# A minibinder against a putative bacterial DNA ligase-like protein

The target, a putative DNA ligase-like protein from bacteria or possibly one domain of it: MALQEYNRKRDFRKTSEPKGKKAASNGELPLFVIQKHAASRLHYDVRIEHKGVLVSFAVPKEPSMSLSVKRLAIHVEDHPLDYAAFEGDIPEGEYGAGHVVIWDKGTYSYPGVSDRTEISKRVEHGIRKGHILVELHGVKLKGRFSFIKLKNDDQKGDNWLFFRTGMKMRMLLKCARLILLQ

The starting binder, 73 residues long: SAERERRARRNRRRLRALADEYDFSPAQREQLRRLFDLINRLGQGEDFADEVFAMIRALGGDLDALMRFLENL

Here is the predicted structure of the unmutated complex.
């Protein structure tokens, strides 16, 4: 509950300062961050802002812009928003002890959608249906990315794939979907 | 064209091998056959087929996951 207590100590209605930008209206997009985590096993924590928290995935291998790369992404518990700026050591004994640096950061949207409320609805739907589609606006990762949930019948793990979806492939598979559903 | 026909034959062989690898049911094989027929008609070369094969392998042959992916593109 540290996340809720942190947010309770900082009332955003009282701290009305903009996030360094004048446009705090419909033009503001939710953030994403990818943190490289040198723990007992090196991994990348891919986090997207959603409904006031960071929806988080542990990705064992480095994310890629290559259209041929699909990464395992293990859905883990939500993290507080302030964690997005975190770099440094996590103490021994804590969950995820090790060293953390930011590997990529930016905002995200939904393809063709830049309204934060509508983006939030699309992401919420994607979490429920097992396919989160985002448009990343990062320093390293740019473009359309998917998280697609894998079958996890026997197990505690919540495994997804994380990968870049090309525009050409998306068009082709969309057409194929129309044929297959008949 | 001769090139399109050669590509289609190659992809049919690859599809059969994939279906045997994952022991797909007859219904699943027919579903995939229809998908690849569409890809061959619409495709712009072998890289589309390669990407679809790679996706099916990445999903571990989980065609339900493939359908969820296709439904939300």

The target site combines a helical stretch from Lys168 to Leu181 with strands carrying His131, Leu133, Ser146, Ile148, Leu161 and Phe163. Nearby loops contribute Lys70, Tyr110 and Lys151. All structures and effects on binding here are computed, not measured.

Each candidate is built from the best design so far, called the reference, and compared with it. Swapped residues always belong to the binder, and the partners they touch belong to the target. The starting binder has no reliable placement on the target, so its residues have no assignable contacts.

## Binder helices 2, 3 and 4

The first candidate pairs Ala65→Val with Arg68→Gly in helix 4. This variant is predicted to bind less strongly, and its position remains uncertain. Valine and glycine both favor helices less than the residues they replace, which may contribute.

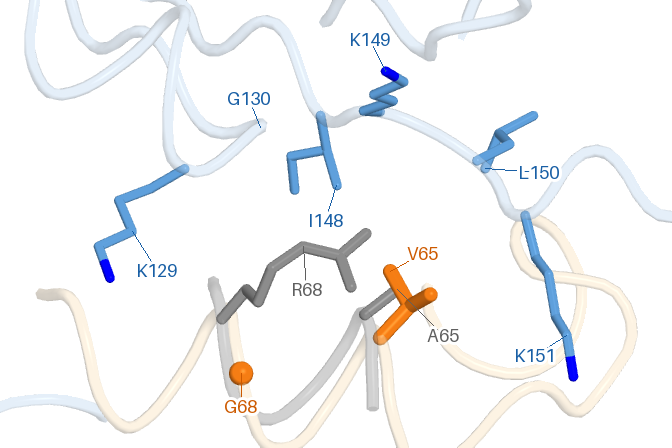
Ala65→Val and Arg68→Gly with target Lys129 and Ile148 to Lys151, showing old side chains in gray, new ones in orange and target residues in blue. These views use one predicted model apiece and draw its polar contacts as dashes; a bond that most other predictions lack is treated as absent in the text.

Arg34→Thr in helix 2 comes with Val52→Ser and Leu59→Ala in helix 3. Should these be adopted, the target is predicted to be held more weakly. All three shorten a side chain or reduce its hydrophobicity, but without a dependable pose no single cause emerges.

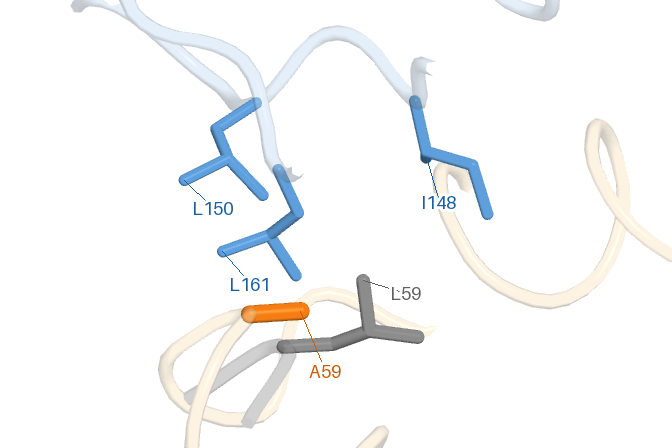
Leu59→Ala with target Ile148, Leu150 and Leu161.

Ala54→Phe puts an aromatic ring in place of a methyl group on helix 3. Weaker binding is computed. The placement is still unresolved, so contacts offer no explanation.

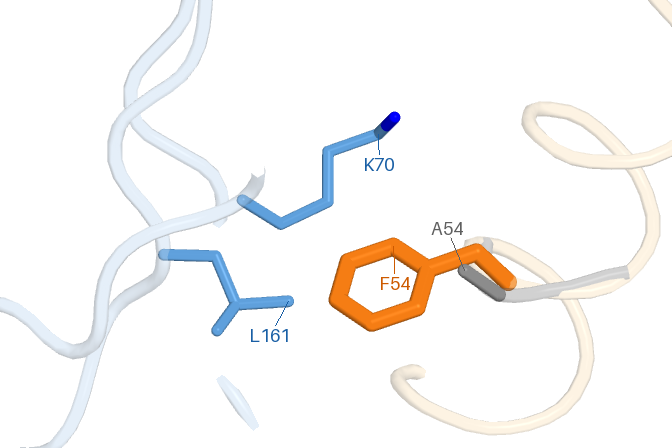
Ala54→Phe with target Lys70 and Leu161, the old binder overlaid on the new pose.

The next candidate combines Met55→His in helix 3 with Arg68→Leu and Phe69→Met in helix 4. It is expected to bind less strongly. No credible pose appears, and the effects of the three swaps cannot be separated.

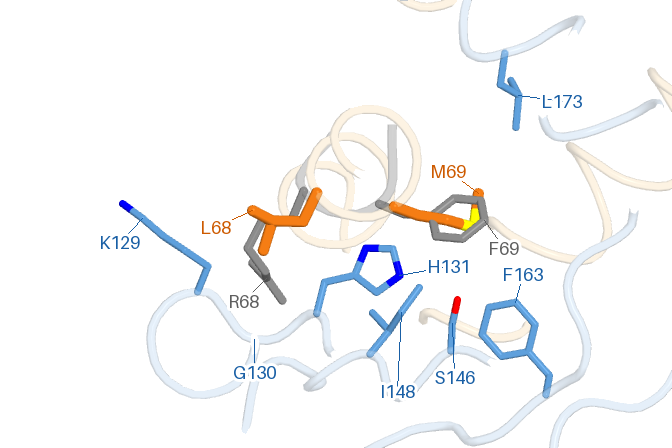
Phe69→Met and Arg68→Leu with target residues including His131, Ile148, Phe163 and Leu173.

## Helix 2 and its neighbors

Gln31→Arg adds a positive charge to helix 2. With this swap, the target is expected to be held about as tightly as before. The charge does not settle the binder's position, and Gln31 stays.

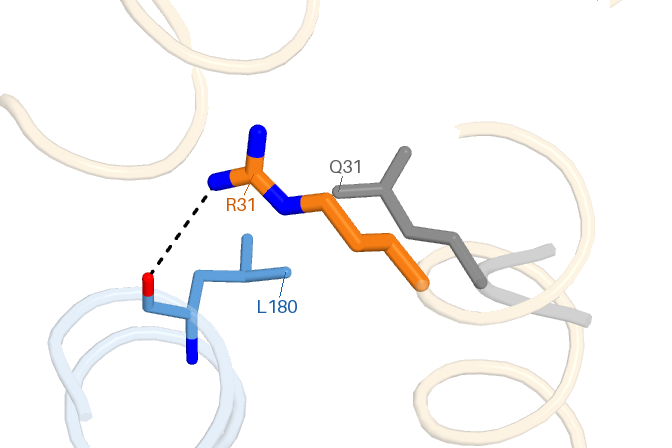
Gln31→Arg with target Leu180.

Leu35→Ile in helix 2 accompanies Arg68→Tyr in helix 4. The computed binding is weaker, again without a trustworthy pose. Every candidate that replaces Arg68 has fared worse, but each carries other swaps, so the arginine's importance is unproven.

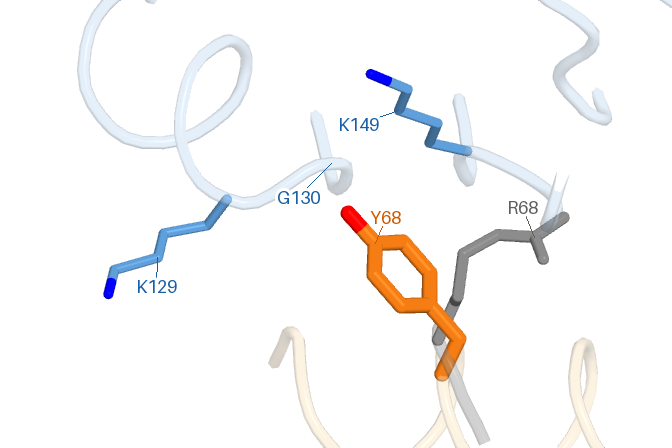
Arg68→Tyr with target Lys129, Gly130 and Lys149, the old binder overlaid on the new pose.

Leu38→Met exchanges a branched hydrophobic side chain on helix 2 for a flexible, unbranched one. The variant is predicted to bind about as strongly. Its placement is no clearer, and the starting design remains the reference.

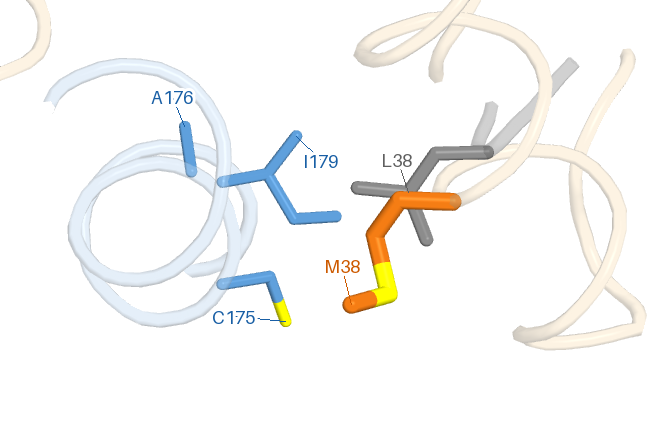
Leu38→Met with target Cys175, Ala176 and Ile179.

Leu70→Met makes the same exchange in helix 4. If it is adopted, the target is predicted to be held far more tightly. A well-defined pose appears, with binder Met70 lying against Leu173 and Arg177 of the target helix. Methionine's reach and flexibility plausibly let it fit between the leucine and the arginine's aliphatic stem. This candidate becomes the reference.

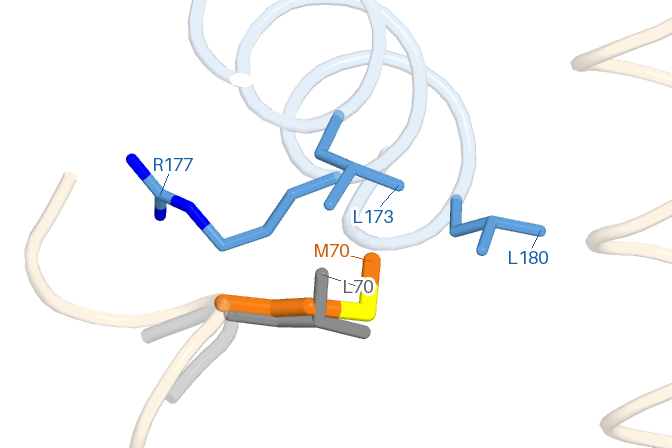
Leu70→Met with target Leu173, Arg177 and Leu180.

Leu38→Phe and Glu46→His are tried together. In the reference, Leu38 on helix 2 touches Ile179 and Leu180, while Glu46 on helix 3 forms a salt bridge with Lys168. Tighter binding is computed for the pair, and both swaps are kept.

Phe38 spreads across Leu172, Cys175, Ala176 and Ile179, whereas His46 has no lasting partner. Binder Met70 also reaches Ala176, although Leu59 loses its packing with Leu161 and Asn72 with His131. Broader coverage of the hydrophobic helix may outweigh the lost salt bridge, but neither swap is tested alone.

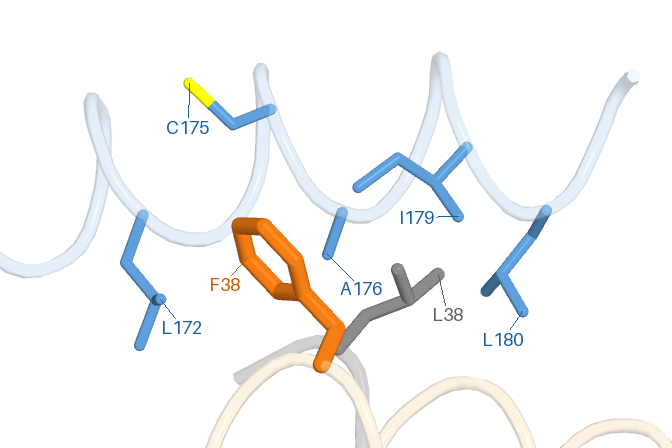
Leu38→Phe with target Leu172, Cys175, Ala176, Ile179 and Leu180.

## Helix 3 and the binder's C-terminal end

Ala54→Phe is now applied to this reference, where the alanine makes no persistent contact with the target. The variant is expected to bind far less strongly. The defined pose is lost, suggesting that this arrangement does not readily accommodate the ring.

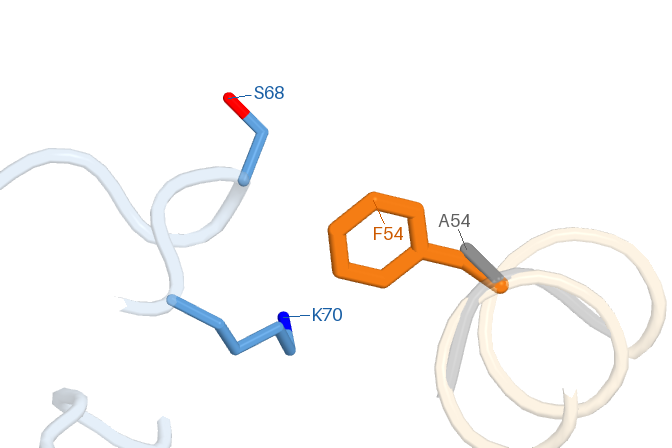
Ala54→Phe with target Ser68 and Lys70, the variant overlaid on the reference pose.

Asn72→Asp changes a helix 4 residue that hydrogen-bonds to Tyr110. Should it be adopted, a tighter hold on the target is expected. Asp72 retains that bond and also rests against Tyr110 and Leu133. Binder Glu71 trades packing with Arg177 for a backbone hydrogen bond to it, while Asp62 loses touch with Lys151. A negative charge may suit this lysine- and arginine-rich site, although no salt bridge is gained at this stage. The swap enters the reference.

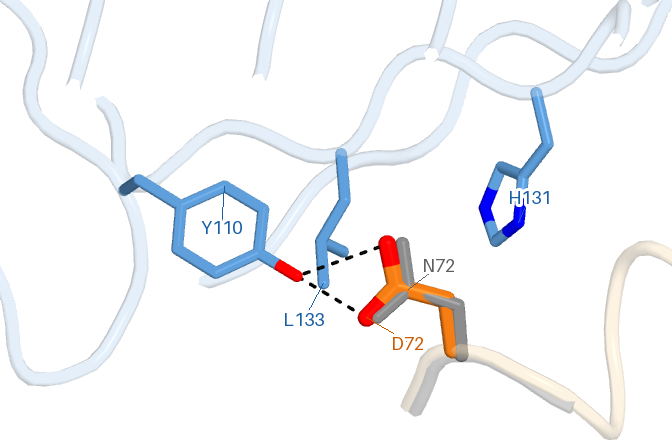
Asn72→Asp with target Tyr110, His131 and Leu133.

Leu59→Asn replaces a helix 3 side chain that only grazes Ile148, Leu150 and Leu161. Much weaker binding is computed, and the binder no longer has a dependable placement. A polar amide is probably ill suited to this hydrophobic patch, or the leucine may support the binder's own fold. Either reading fits the earlier decline of the candidate containing Ala59.

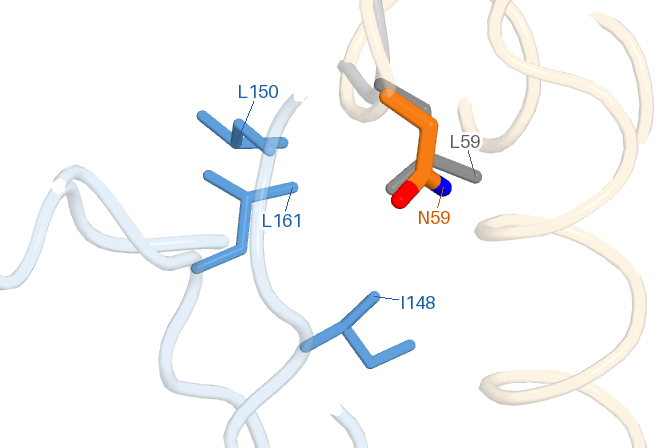
Leu59→Asn with target Ile148, Leu150 and Leu161, the variant overlaid on the reference pose.

Ala54→Phe returns with Asp72 in place, the alanine still lacking a steady partner. This variant is predicted to bind far less strongly. The pose again becomes uncertain, so the change at the C-terminal end has evidently not made the ring acceptable.

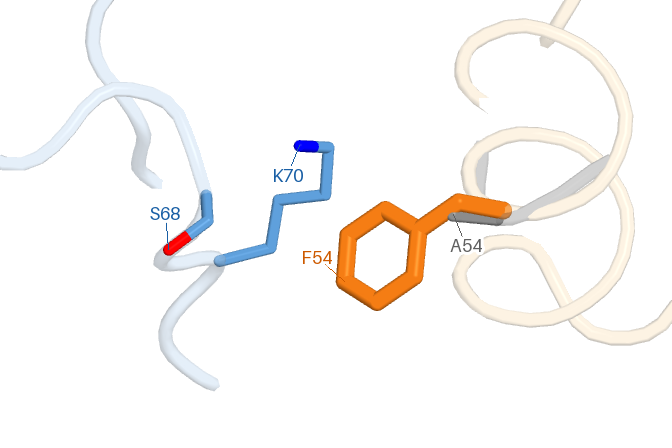
Ala54→Phe with target Ser68 and Lys70, the variant overlaid on the reference pose.

## A binder loop and the helical faces

Phe24→Tyr adds a hydroxyl to a loop residue with no regular target contact. With this swap, the predicted hold on the target is about the same. Tyr24 also stays clear of the interface, which likely explains the neutral result. Binder Asp62 regains contact with Lys151, but the reference is unchanged.

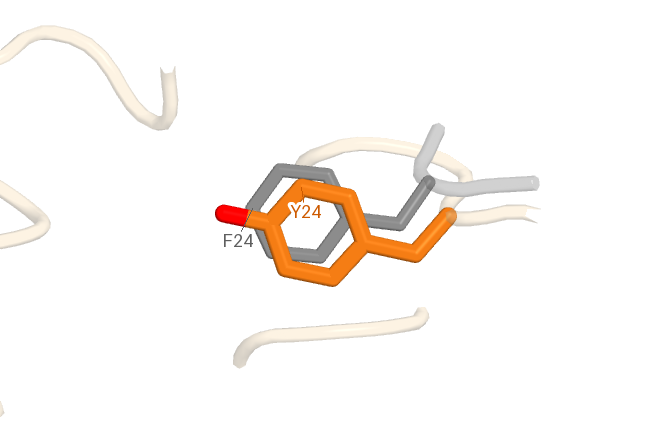
Phe24→Tyr, with no target residue close enough to be drawn.

Phe38→Leu, Ala58→Tyr and Glu71→Gln span helices 2, 3 and 4. Beforehand, Phe38 covers Leu172, Cys175, Ala176 and Ile179, Ala58 touches target Lys70, and Glu71 makes a backbone hydrogen bond to Arg177. The computed binding is far weaker, with no reliable pose. Reduced coverage at 38, crowding at 58 and the loss of a negative charge near Arg177 are all possible causes.

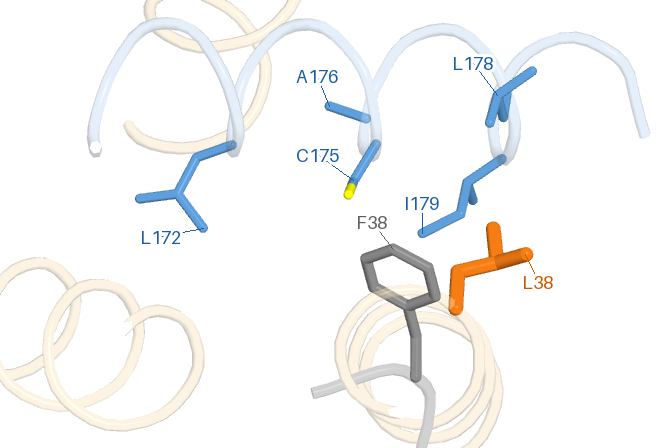
Phe38→Leu with target Leu172, Cys175, Ala176, Leu178 and Ile179.

Ala54→Phe is next joined by Met55→Leu and Phe69→Tyr. In the reference, Ala54 has no stable contact, and its neighbor Met55 touches target Lys70 and Phe163. Phe69 on helix 4 lies against Ser146, Ile148, Phe163, Thr165 and Leu173. This variant is predicted to bind more strongly, and all three swaps are carried forward.

The pose shifts. Phe54 now contacts target Lys70, Leu161 and Phe163, while Leu55 meets Leu173. Tyr69 sits against His131, Leu133, Ser146 and Ile148 and hydrogen-bonds to Ser146. On helix 2, Gln31 and Arg34 bond to the target backbone at Leu180 and Gln182, with Arg34 leaving Ile179. Binder Leu35 gains Ala176 as Phe38 loses it, and Ile39 leaves Leu172.

Phe54 thus takes over the former partners of Met55. The accompanying swaps may make room for a ring that was consistently unfavorable alone, but the gain can be credited only to the combination.

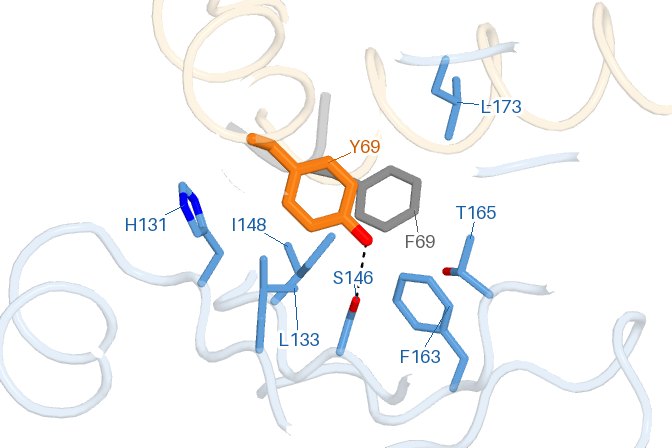
Phe69→Tyr with target residues including His131, Leu133, Ser146, Ile148 and Phe163.

Leu35→Phe enlarges a helix 2 residue nestled against Ala176, Ile179 and Leu180. Should it be adopted, the target is predicted to be held far more weakly. Phe35 keeps Ala176 and Leu180 but loses Ile179. Binder Phe38 gains Ala176, and Ile39 and Leu42 reach Leu172. However, Phe48 loses Leu173 and Ala176, and Arg34 loses its bond to Gln182. The ring appears to disturb the surrounding fit, so Leu35 stays.

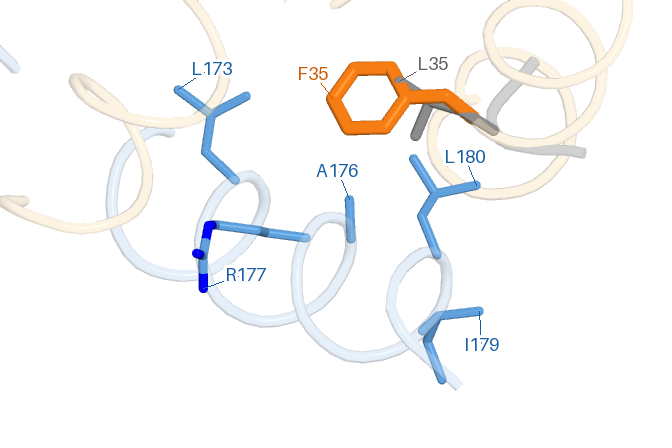
Leu35→Phe with target Leu173, Ala176, Arg177, Ile179 and Leu180.

## The assembled interface

The best design carries Leu38→Phe, Glu46→His, Ala54→Phe, Met55→Leu, Phe69→Tyr, Leu70→Met and Asn72→Asp. It is predicted to bind far more strongly than the start, with a confidently modelled interface.

Its sequence: SAERERRARRNRRRLRALADEYDFSPAQREQLRRLFDFINRLGQGHDFADEVFFLIRALGGDLDALMRYMEDL

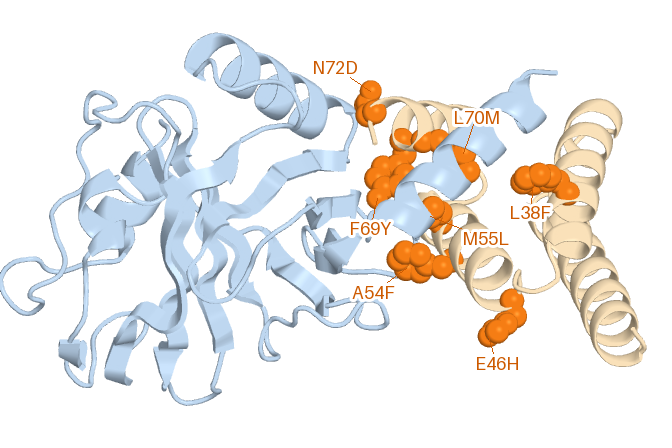
The final complex, with the target in pale blue, the binder in pale orange and side chains that differ from the start as orange spheres.

The predictions favor close hydrophobic coverage of the target helix. Binder Met70, the clearest single gain, ultimately contacts Leu173, Ala176, Arg177 and Leu180. Binder Leu35, Phe38, Phe48, Leu55, Met67 and Leu73 extend that coverage. Shape matters, since methionine is preferred to leucine at 70 and leucine to phenylalanine at 35.

Over the target strands, the predictions favor leucine at binder position 59, beside Ile148, and the combination of Phe54, Leu55 and Tyr69. Phe54 supplies a ring against Leu161 and Phe163, while Tyr69 offers both packing and a hydrogen bond to Ser146.

Around these contacts, acidic binder residues meet basic target residues: Glu51 with Lys70, Asp62 with Lys151, Glu71 with Arg177 and Asp72 with Lys129. Only at 72 is the benefit of the acid tested in isolation. Polar Gln31 and Arg34 bond to the backbone near the target's C-terminus.

The predictions argue against asparagine at 59, phenylalanine at 35, and phenylalanine at 54 without its companion swaps.